The target is spermidine/spermine N(1)-acetyltransferase from the Terrabacteria group.

Target sequence: MYTVSILQAKTDSEIQDIATLAEDIWHQHFTPIIGEAQVNYMVNKFQSHPAIKSQVENNGYEYYQIYSSHTLAGYAGIHPEEDALFLSKLYIKKDFRGQHLATEAMNFLINLCKERGHKKIWLTCNKYNANTLAIYNHLGFVITDAQMTDIGNGFVMDDYILTYEIQ

Starting minibinder sequence: METKREKLLRRLFQAVKEYSETKKPVEFSEEEQKLLNEFDKERGILREILSSLSPFGGMYSLLRKNGRWYFREHPPP

Folding the sequences together gives this model.
């Protein structure tokens, strides 16, 4: 039996643990989808310790560690907005799949939205990431929009926007 | 004579300036919506045009919402 704990990361050590985890997950999960060069660029630019720290301190981001009992099993990054919550990142380590951690994280975020008055959660998912699209659909997200985003260095993300309406 | 590609590129450069001044999503005219719809059928060219904005340093999105195109800055992914 395991206990799920979702704790906001606030210290440099907690942020570093997320950055270390993100590097492993991004290389394993996204390299087949967007290629090694783009993964290296994005991890350095968006998921390094300095990048996560700047997002938290300067851009209003919040990061959460997801524990299975006493083991760091995943993380989430969110950007609260006026009427919505942008779910920037939700990643569970491969070894912790099948423990309903993503569902528990979503329940946590839904409750957070209710407490704060957000009306929806939105996220982006690469159009070619079929497995992740299916997971979010199972979690209650629907595709509502699409976008193409210049992320610098000549890289472009071609995404669906998925939305979960808060009841 | 300006090509459709050059017209869209020039419009997106202006959209960067407009967004930087207002911090609000930039809307497109009906003619510009039609142009974007045409390029949406040629994703490689649209990707190329959009990536030309990289030197501005921001992360800019062409958002399609309710059948219409918008231009905005994207939060860090």
């Amino acid at each position: 039996m395991y206990t799920v704990s979702i704790l906001q990361a606030k210290t440099d050590s907690e942020i570093q643990d997320i950055a270390t985890l993100a590097e492993d997950i991004w290389h394993q999960h996204f390299t087949p989808i967007i290629g090694e060069a783009q993964v290296n660029y994005m991890v350095n630019k968006f998921q390094s310790h300095p990048a996560i720290k700047s997002q938290v301190e300067n851009n209003g981001y919040e990061y959460y560690q997801i524990y299975s009992s006493h083991t760091l099993a995943g993380y989430a990054g969110i950007h609260p907005e006026e009427d919505a919550l942008f779910l920037s990142k939700l990643y569970i380590k491969k070894d912790f799949r099948g423990q309903h951690l993503a569902t528990e994280a979503m329940n946590f975020l839904i409750n957070l939205c209710k407490e704060r008055g957000h009306k929806k959660i939105w996220l982006t998912c690469n159009k070619y990431n079929a497995n992740t699209l299916a997971i979010y659909n199972h979690l209650g997200f629907v595709i509502t929009d699409a976008q193409m985003t210049d992320i610098g260095n000549g890289f472009v993300m071609d995404d669906y926007i998925l939305t979960y309406e808060i009841q | 004579m300006e090509t459709k590609r050059e017209k869209l590129l020039r419009r997106l450069f202006q959209a960067v300036k407009e967004y930087s001044e207002t911090k609000k999503p930039v809307e497109f005219s009906e003619e510009e919506q039609k142009l974007l719809n045409e390029f949406d059928k040629e994703r490689g060219i649209l990707r190329e045009i959009l990536s030309s904005l990289s030197p501005f340093g921001g992360m800019y999105s062409l958002l399609r919402k309710n059948g219409r195109w918008y231009f905005r800055e994207h939060p860090p992914p």

All structures and binding outcomes here are computed predictions, with no affinity measurements behind them.

## Variant 1: R43E and L62M

R43E with L62M is predicted to impair binding relative to the starting design. Binder Arg43 forms a salt bridge with target Asp158, whereas Glu43 finds no stable partner and binder Arg47 takes over the bridge. Met62 keeps the backbone hydrogen bond to target Met148, so the charge reversal is the likelier, though unproven, cause.

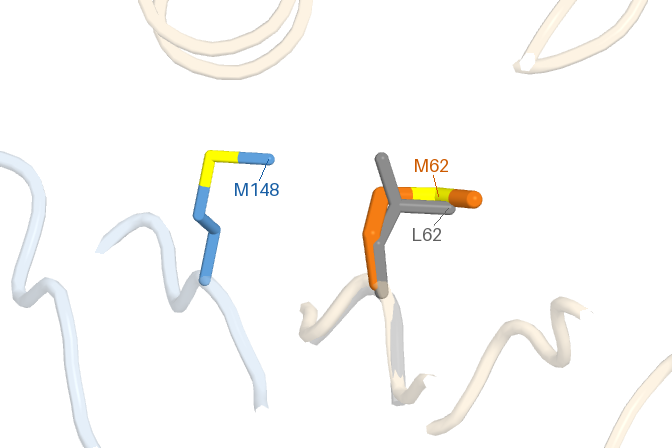
L62M beside target Met148, with the old side chain gray, the new one orange and the target blue. In every panel, a dashed line is a polar contact in that particular model; only those that persist from model to model count as bonds in the text.

## Variant 2: R43G and L50R

Combining R43G and L50R is expected to reduce affinity sharply, and the binder cannot be placed reliably. Glycine cannot form the salt bridge to target Asp158, and arginine brings a charge to where binder Leu50 lies against target Met148, Thr149 and Asp150. Either could be responsible.

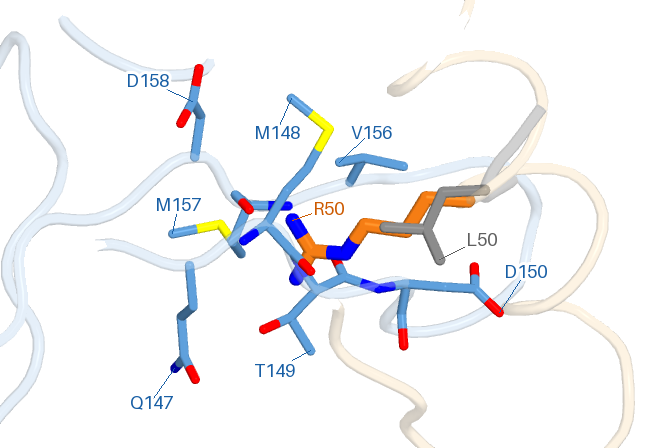
L50R overlaid on the earlier pose, near target Met148, Thr149 and Asp150.

## Variant 3: K65N and H74T

The K65N and H74T variant underperforms badly in silico. Binder Asn65 replaces a salt bridge to target Asp145 with a hydrogen bond. Binder His74 rests against target Phe86 and Thr149 and hydrogen-bonds to Gln147, while Thr74 only grazes the latter two. Weakening both attachments plausibly outweighs the packing gained elsewhere.

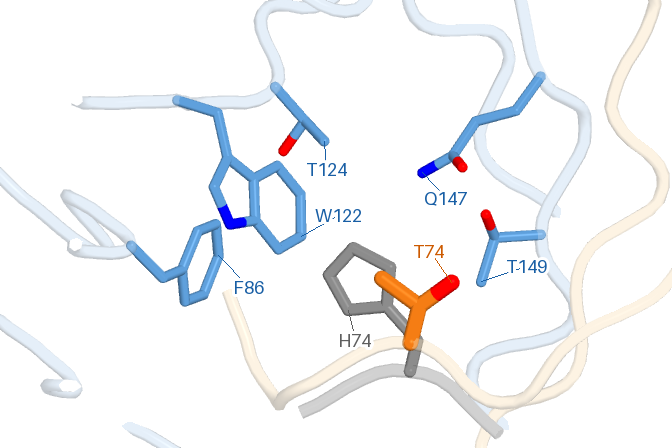
H74T with target Phe86, Gln147 and Thr149.

## Variant 4: L46K and S54E

Together, L46K and S54E are predicted to impair binding severely, leaving no dependable model of the complex. Lysine puts a charge at a hydrophobic contact with target Met148. Binder Ser54 hydrogen-bonds to target Asp150 and the Gly154 backbone, so a longer, acidic side chain may meet both crowding and repulsion.

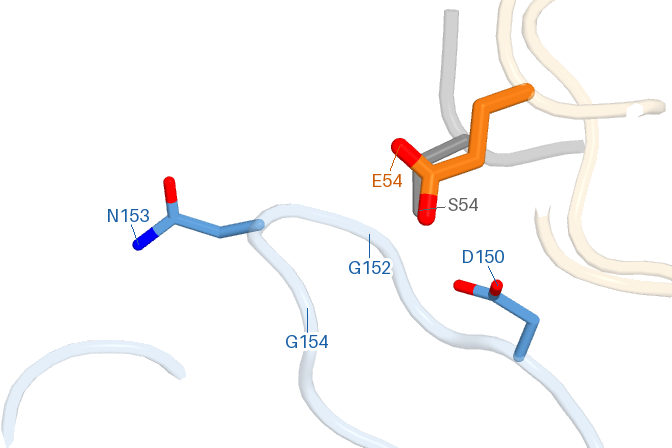
S54E beside target Asp150, Gly152, Asn153 and Gly154.

## Variant 5: S54T and L62V

With S54T and L62V, the design underperforms in silico. Binder Thr54 still bonds to target Asp150 but loses the hydrogen bond to Gly154, which also loses contact with binder Ser51. Val62 preserves the backbone pairing with target Met148. The extra methyl of threonine may fit poorly against this glycine-rich turn.

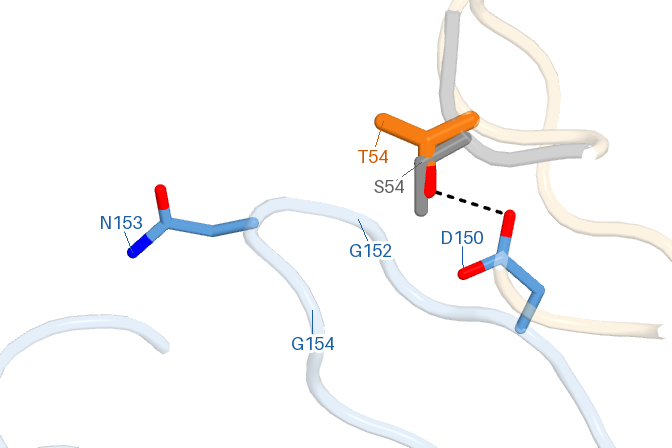
S54T next to target Asp150 and Gly154.

## Variant 6: M59A and P75E

M59A plus P75E is expected to reduce affinity. Alanine gives up most of binder Met59's hydrophobic contact with target Phe46 and Ile151. Binder Pro75 sits against target Phe86 and Trp122, whereas Glu75 reaches Phe46 and hydrogen-bonds to target Gln55 and Tyr61. The new bonds apparently do not repay the lost packing.

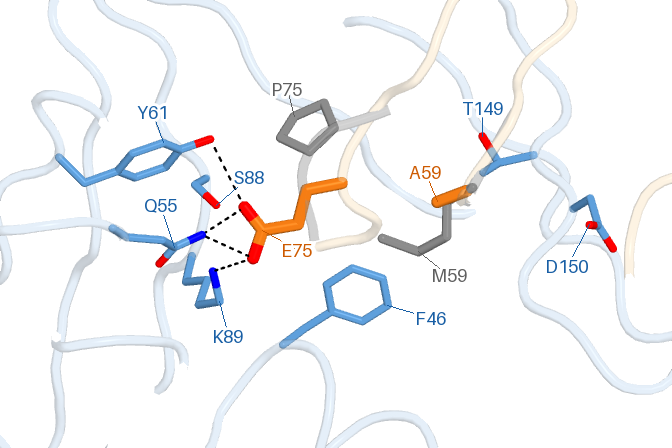
P75E and M59A near target Phe46, Gln55 and Tyr61, with the old binder overlaid on the new pose.

## Variant 7: S54N and Y60F

S54N paired with Y60F is predicted to impair binding greatly. Binder Asn54 still touches target Gly152 but makes none of serine's hydrogen bonds to Asp150 or Gly154. Phe60 retains the backbone bond to target Asp150, which points toward position 54 without isolating it.

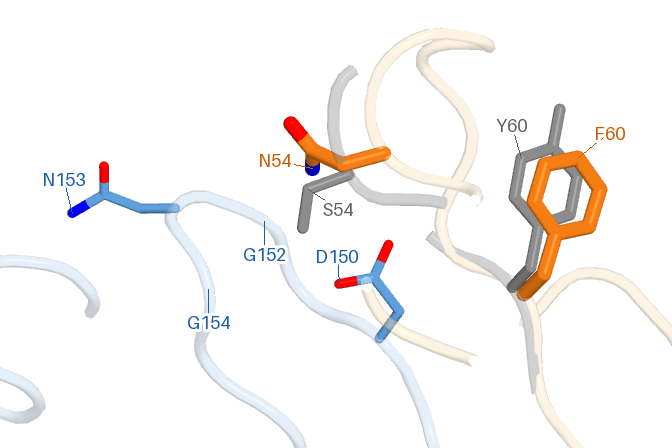
S54N and Y60F with target Asp150, Gly152 and Gly154.

## Variant 8: R47K and M59L

R47K with M59L is expected to enhance affinity over the starting design. Like arginine, binder Lys47 lies against target Met148 and Val156, but it trades a hydrogen bond to the Val156 backbone for packing and a salt bridge with Asp158. Leu59 preserves the contacts with target Phe46 and Ile151. Lysine may suit this partly hydrophobic, partly acidic patch, although leucine could also contribute. Both mutations carry forward into the running best.

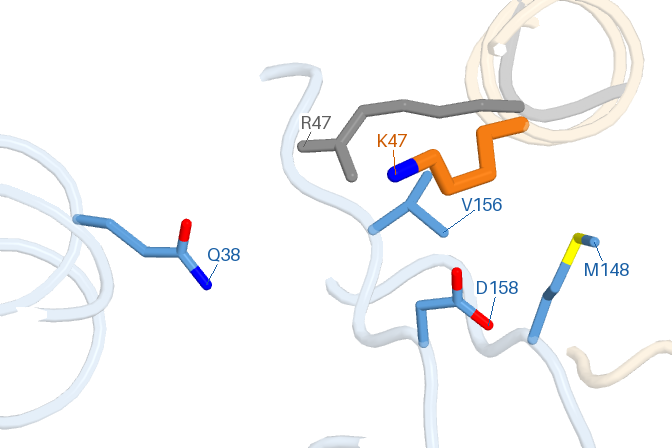
R47K among target Met148, Val156 and Asp158.

## Variant 9: S51T and R72V

Adding S51T and R72V leaves predicted binding essentially unchanged, and neither is kept. Binder Thr51 touches target Gly154 as serine does, while Val72 drops arginine's hydrogen bond to target Gln147. That particular bond seems dispensable, unless the two mutations offset each other.

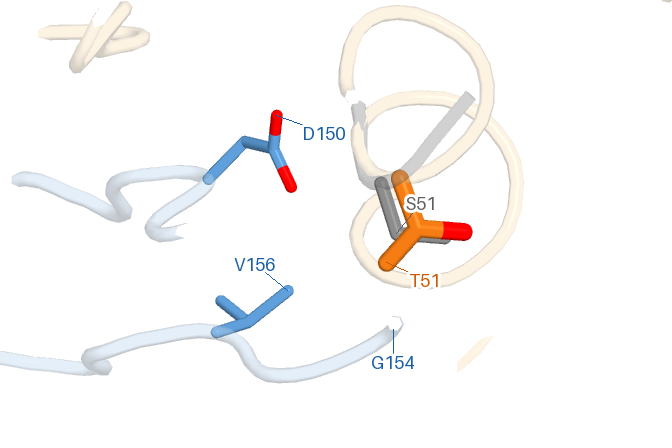
S51T near target Asp150, Gly154 and Val156.

## Variant 10: L46I and L50F

The L46I and L50F variant underperforms the running best by a wide margin in silico. Binder Ile46 still meets target Met148, and Phe50 still covers target Met148, Thr149 and Asp150, so the contacts do not explain the drop. Altered side-chain shape might disturb how the binder's helix sits.

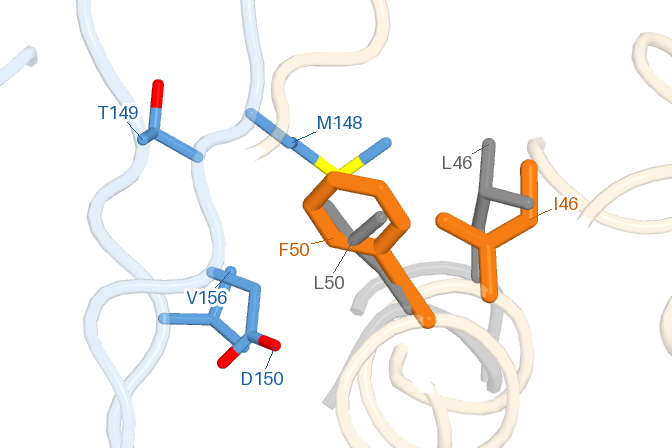
L50F and L46I against target Met148, Thr149 and Asp150.

## Variant 11: L63R and R72F

Introducing L63R and R72F is predicted to impair binding. Binder Arg63 adds a hydrogen bond to target Gln147 and contact with Ile161, while Phe72 loses arginine's bond to Gln147. Binder Lys65 also loses its salt bridge to target Asp145, and packing on target Gly152 and Gly154 slips, so the cost may be indirect.

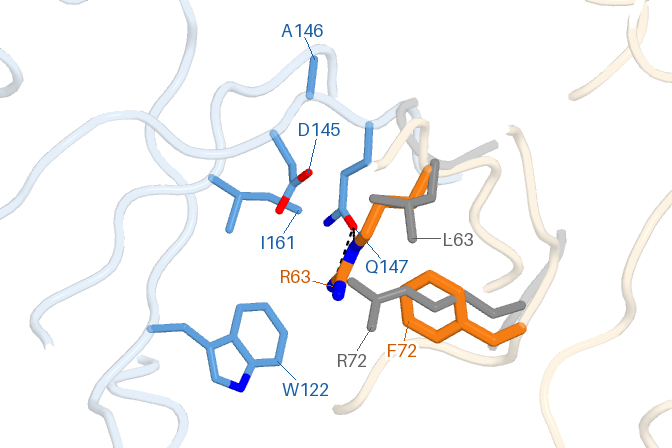
L63R and R72F around target Asp145, Gln147 and Ile161.

## Variant 12: S54N and L63Q

S54N, this time with L63Q, is expected to reduce affinity substantially. Binder Asn54 loses the hydrogen bonds to target Asp150 and hardly reaches the turn. Gln63 gains the same contacts as Arg63, and the salt bridge from binder Lys65 to target Asp145 again disappears. Both variants carrying Asn54 fare very poorly, suggesting that serine fits this site better.

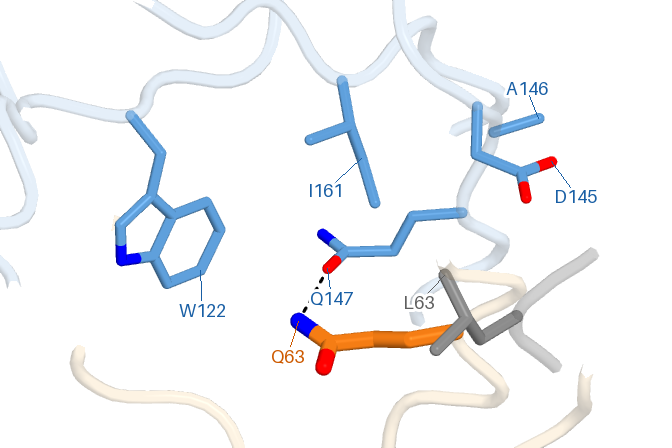
L63Q beside target Gln147 and Ile161.

## Variant 13: K47I and L62E

With K47I and L62E, the binder underperforms heavily in silico and has no trustworthy placement. Isoleucine cannot reproduce lysine's salt bridge to target Asp158. Binder Leu62 bonds to target Met148 through its backbone, so any harm from glutamate might come from unsettling the binder's own strand.

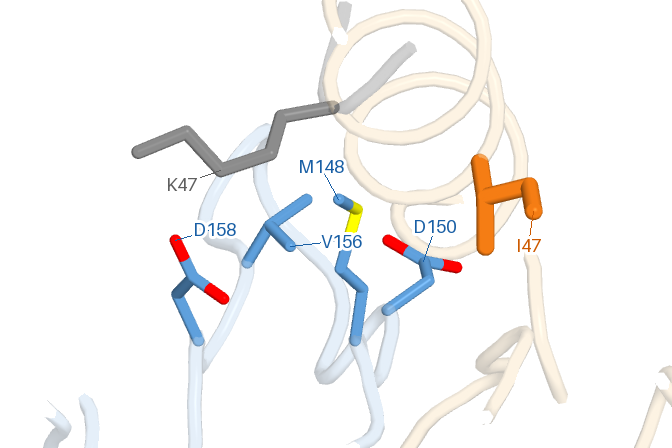
K47I superimposed on the earlier pose, near target Met148, Val156 and Asp158.

## Variant 14: H74S and P76E

H74S together with P76E is predicted to improve binding. Binder Ser74 gives up histidine's packing on target Phe86 and Thr149 but, unlike Thr74, keeps the hydrogen bond to Gln147. Glu76 retains proline's contact with target Phe46 and backbone bonds to target Tyr61 and Ser88, and adds a hydrogen bond to Gln55. Binder Pro77 also gains a backbone bond to Ser88. This wider polar network may explain the gain, and both mutations join the running best.

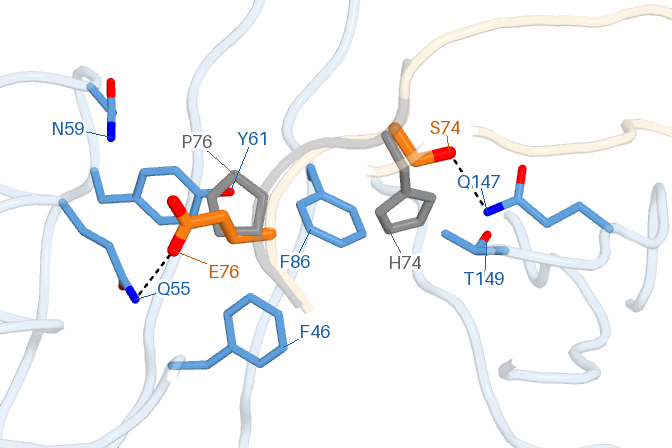
P76E and H74S with target Phe46, Gln55, Tyr61 and Gln147.

## Variant 15: N66I and R72P

N66I plus R72P is expected to reduce affinity steeply, and no reliable complex emerges. Binder Asn66 only brushes target Asp145, and valine at position 72 is tolerated without the bond to target Gln147. Proline lacks a backbone NH and may disrupt the binder's second strand, though Ile66 cannot be excluded as a cause.

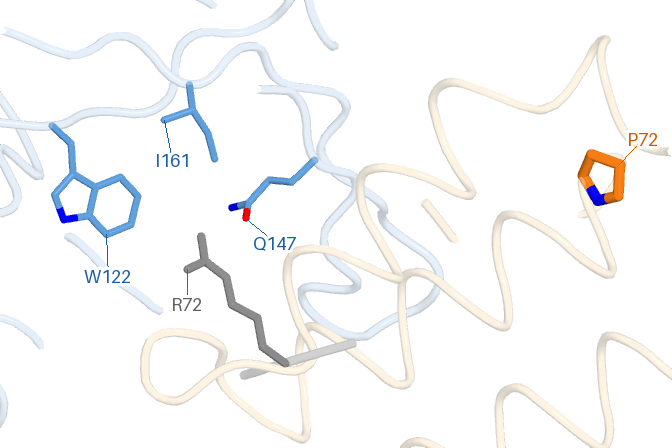
R72P overlaid on the earlier pose, near target Trp122, Gln147 and Ile161.

## The overall best and what the target favors

The overall best is variant 14, carrying R47K, M59L, H74S and P76E. It far outperforms the starting design in silico, with a confidently predicted interface.

Final sequence: METKREKLLRRLFQAVKEYSETKKPVEFSEEEQKLLNEFDKERGILKEILSSLSPFGGLYSLLRKNGRWYFRESPEP

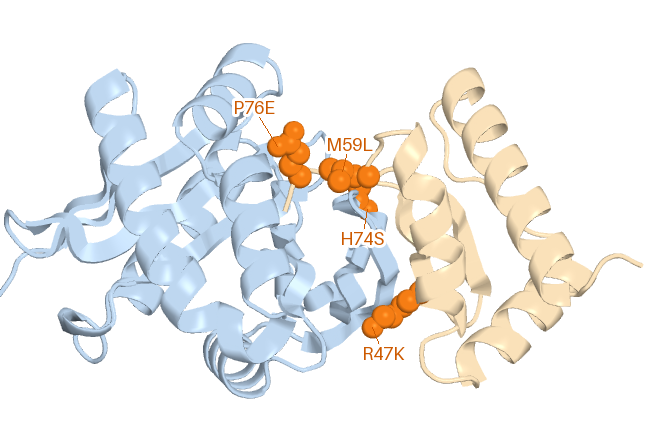
The final complex, with the target pale blue, the binder pale orange and the mutated side chains as orange spheres.

The predictions favor a binder strand whose residues 60, 62 and 64 pair through the backbone with target Asp150, Met148 and Ala146. Around it, they favor leucines at binder positions 46 and 50 over target Met148, a sizeable hydrophobic residue at 59 against target Phe46 and Ile151, and Pro75 against target Phe86 and Trp122.

Among the binder's polar residues, the favored arrangement has a small Ser54 at the target's Asp150 to Gly154 turn, and lysines at 47 and 65 facing target Asp158 and Asp145. In the tail, residue 74 hydrogen-bonds to target Gln147 and Glu76 reaches target Gln55.

Because the mutations come in pairs, warnings about single positions remain inferences. The predictions argue against enlarging binder Ser54, shrinking residue 59, putting charges or different shapes at Leu46 and Leu50, making Leu63 polar, and placing proline in a strand.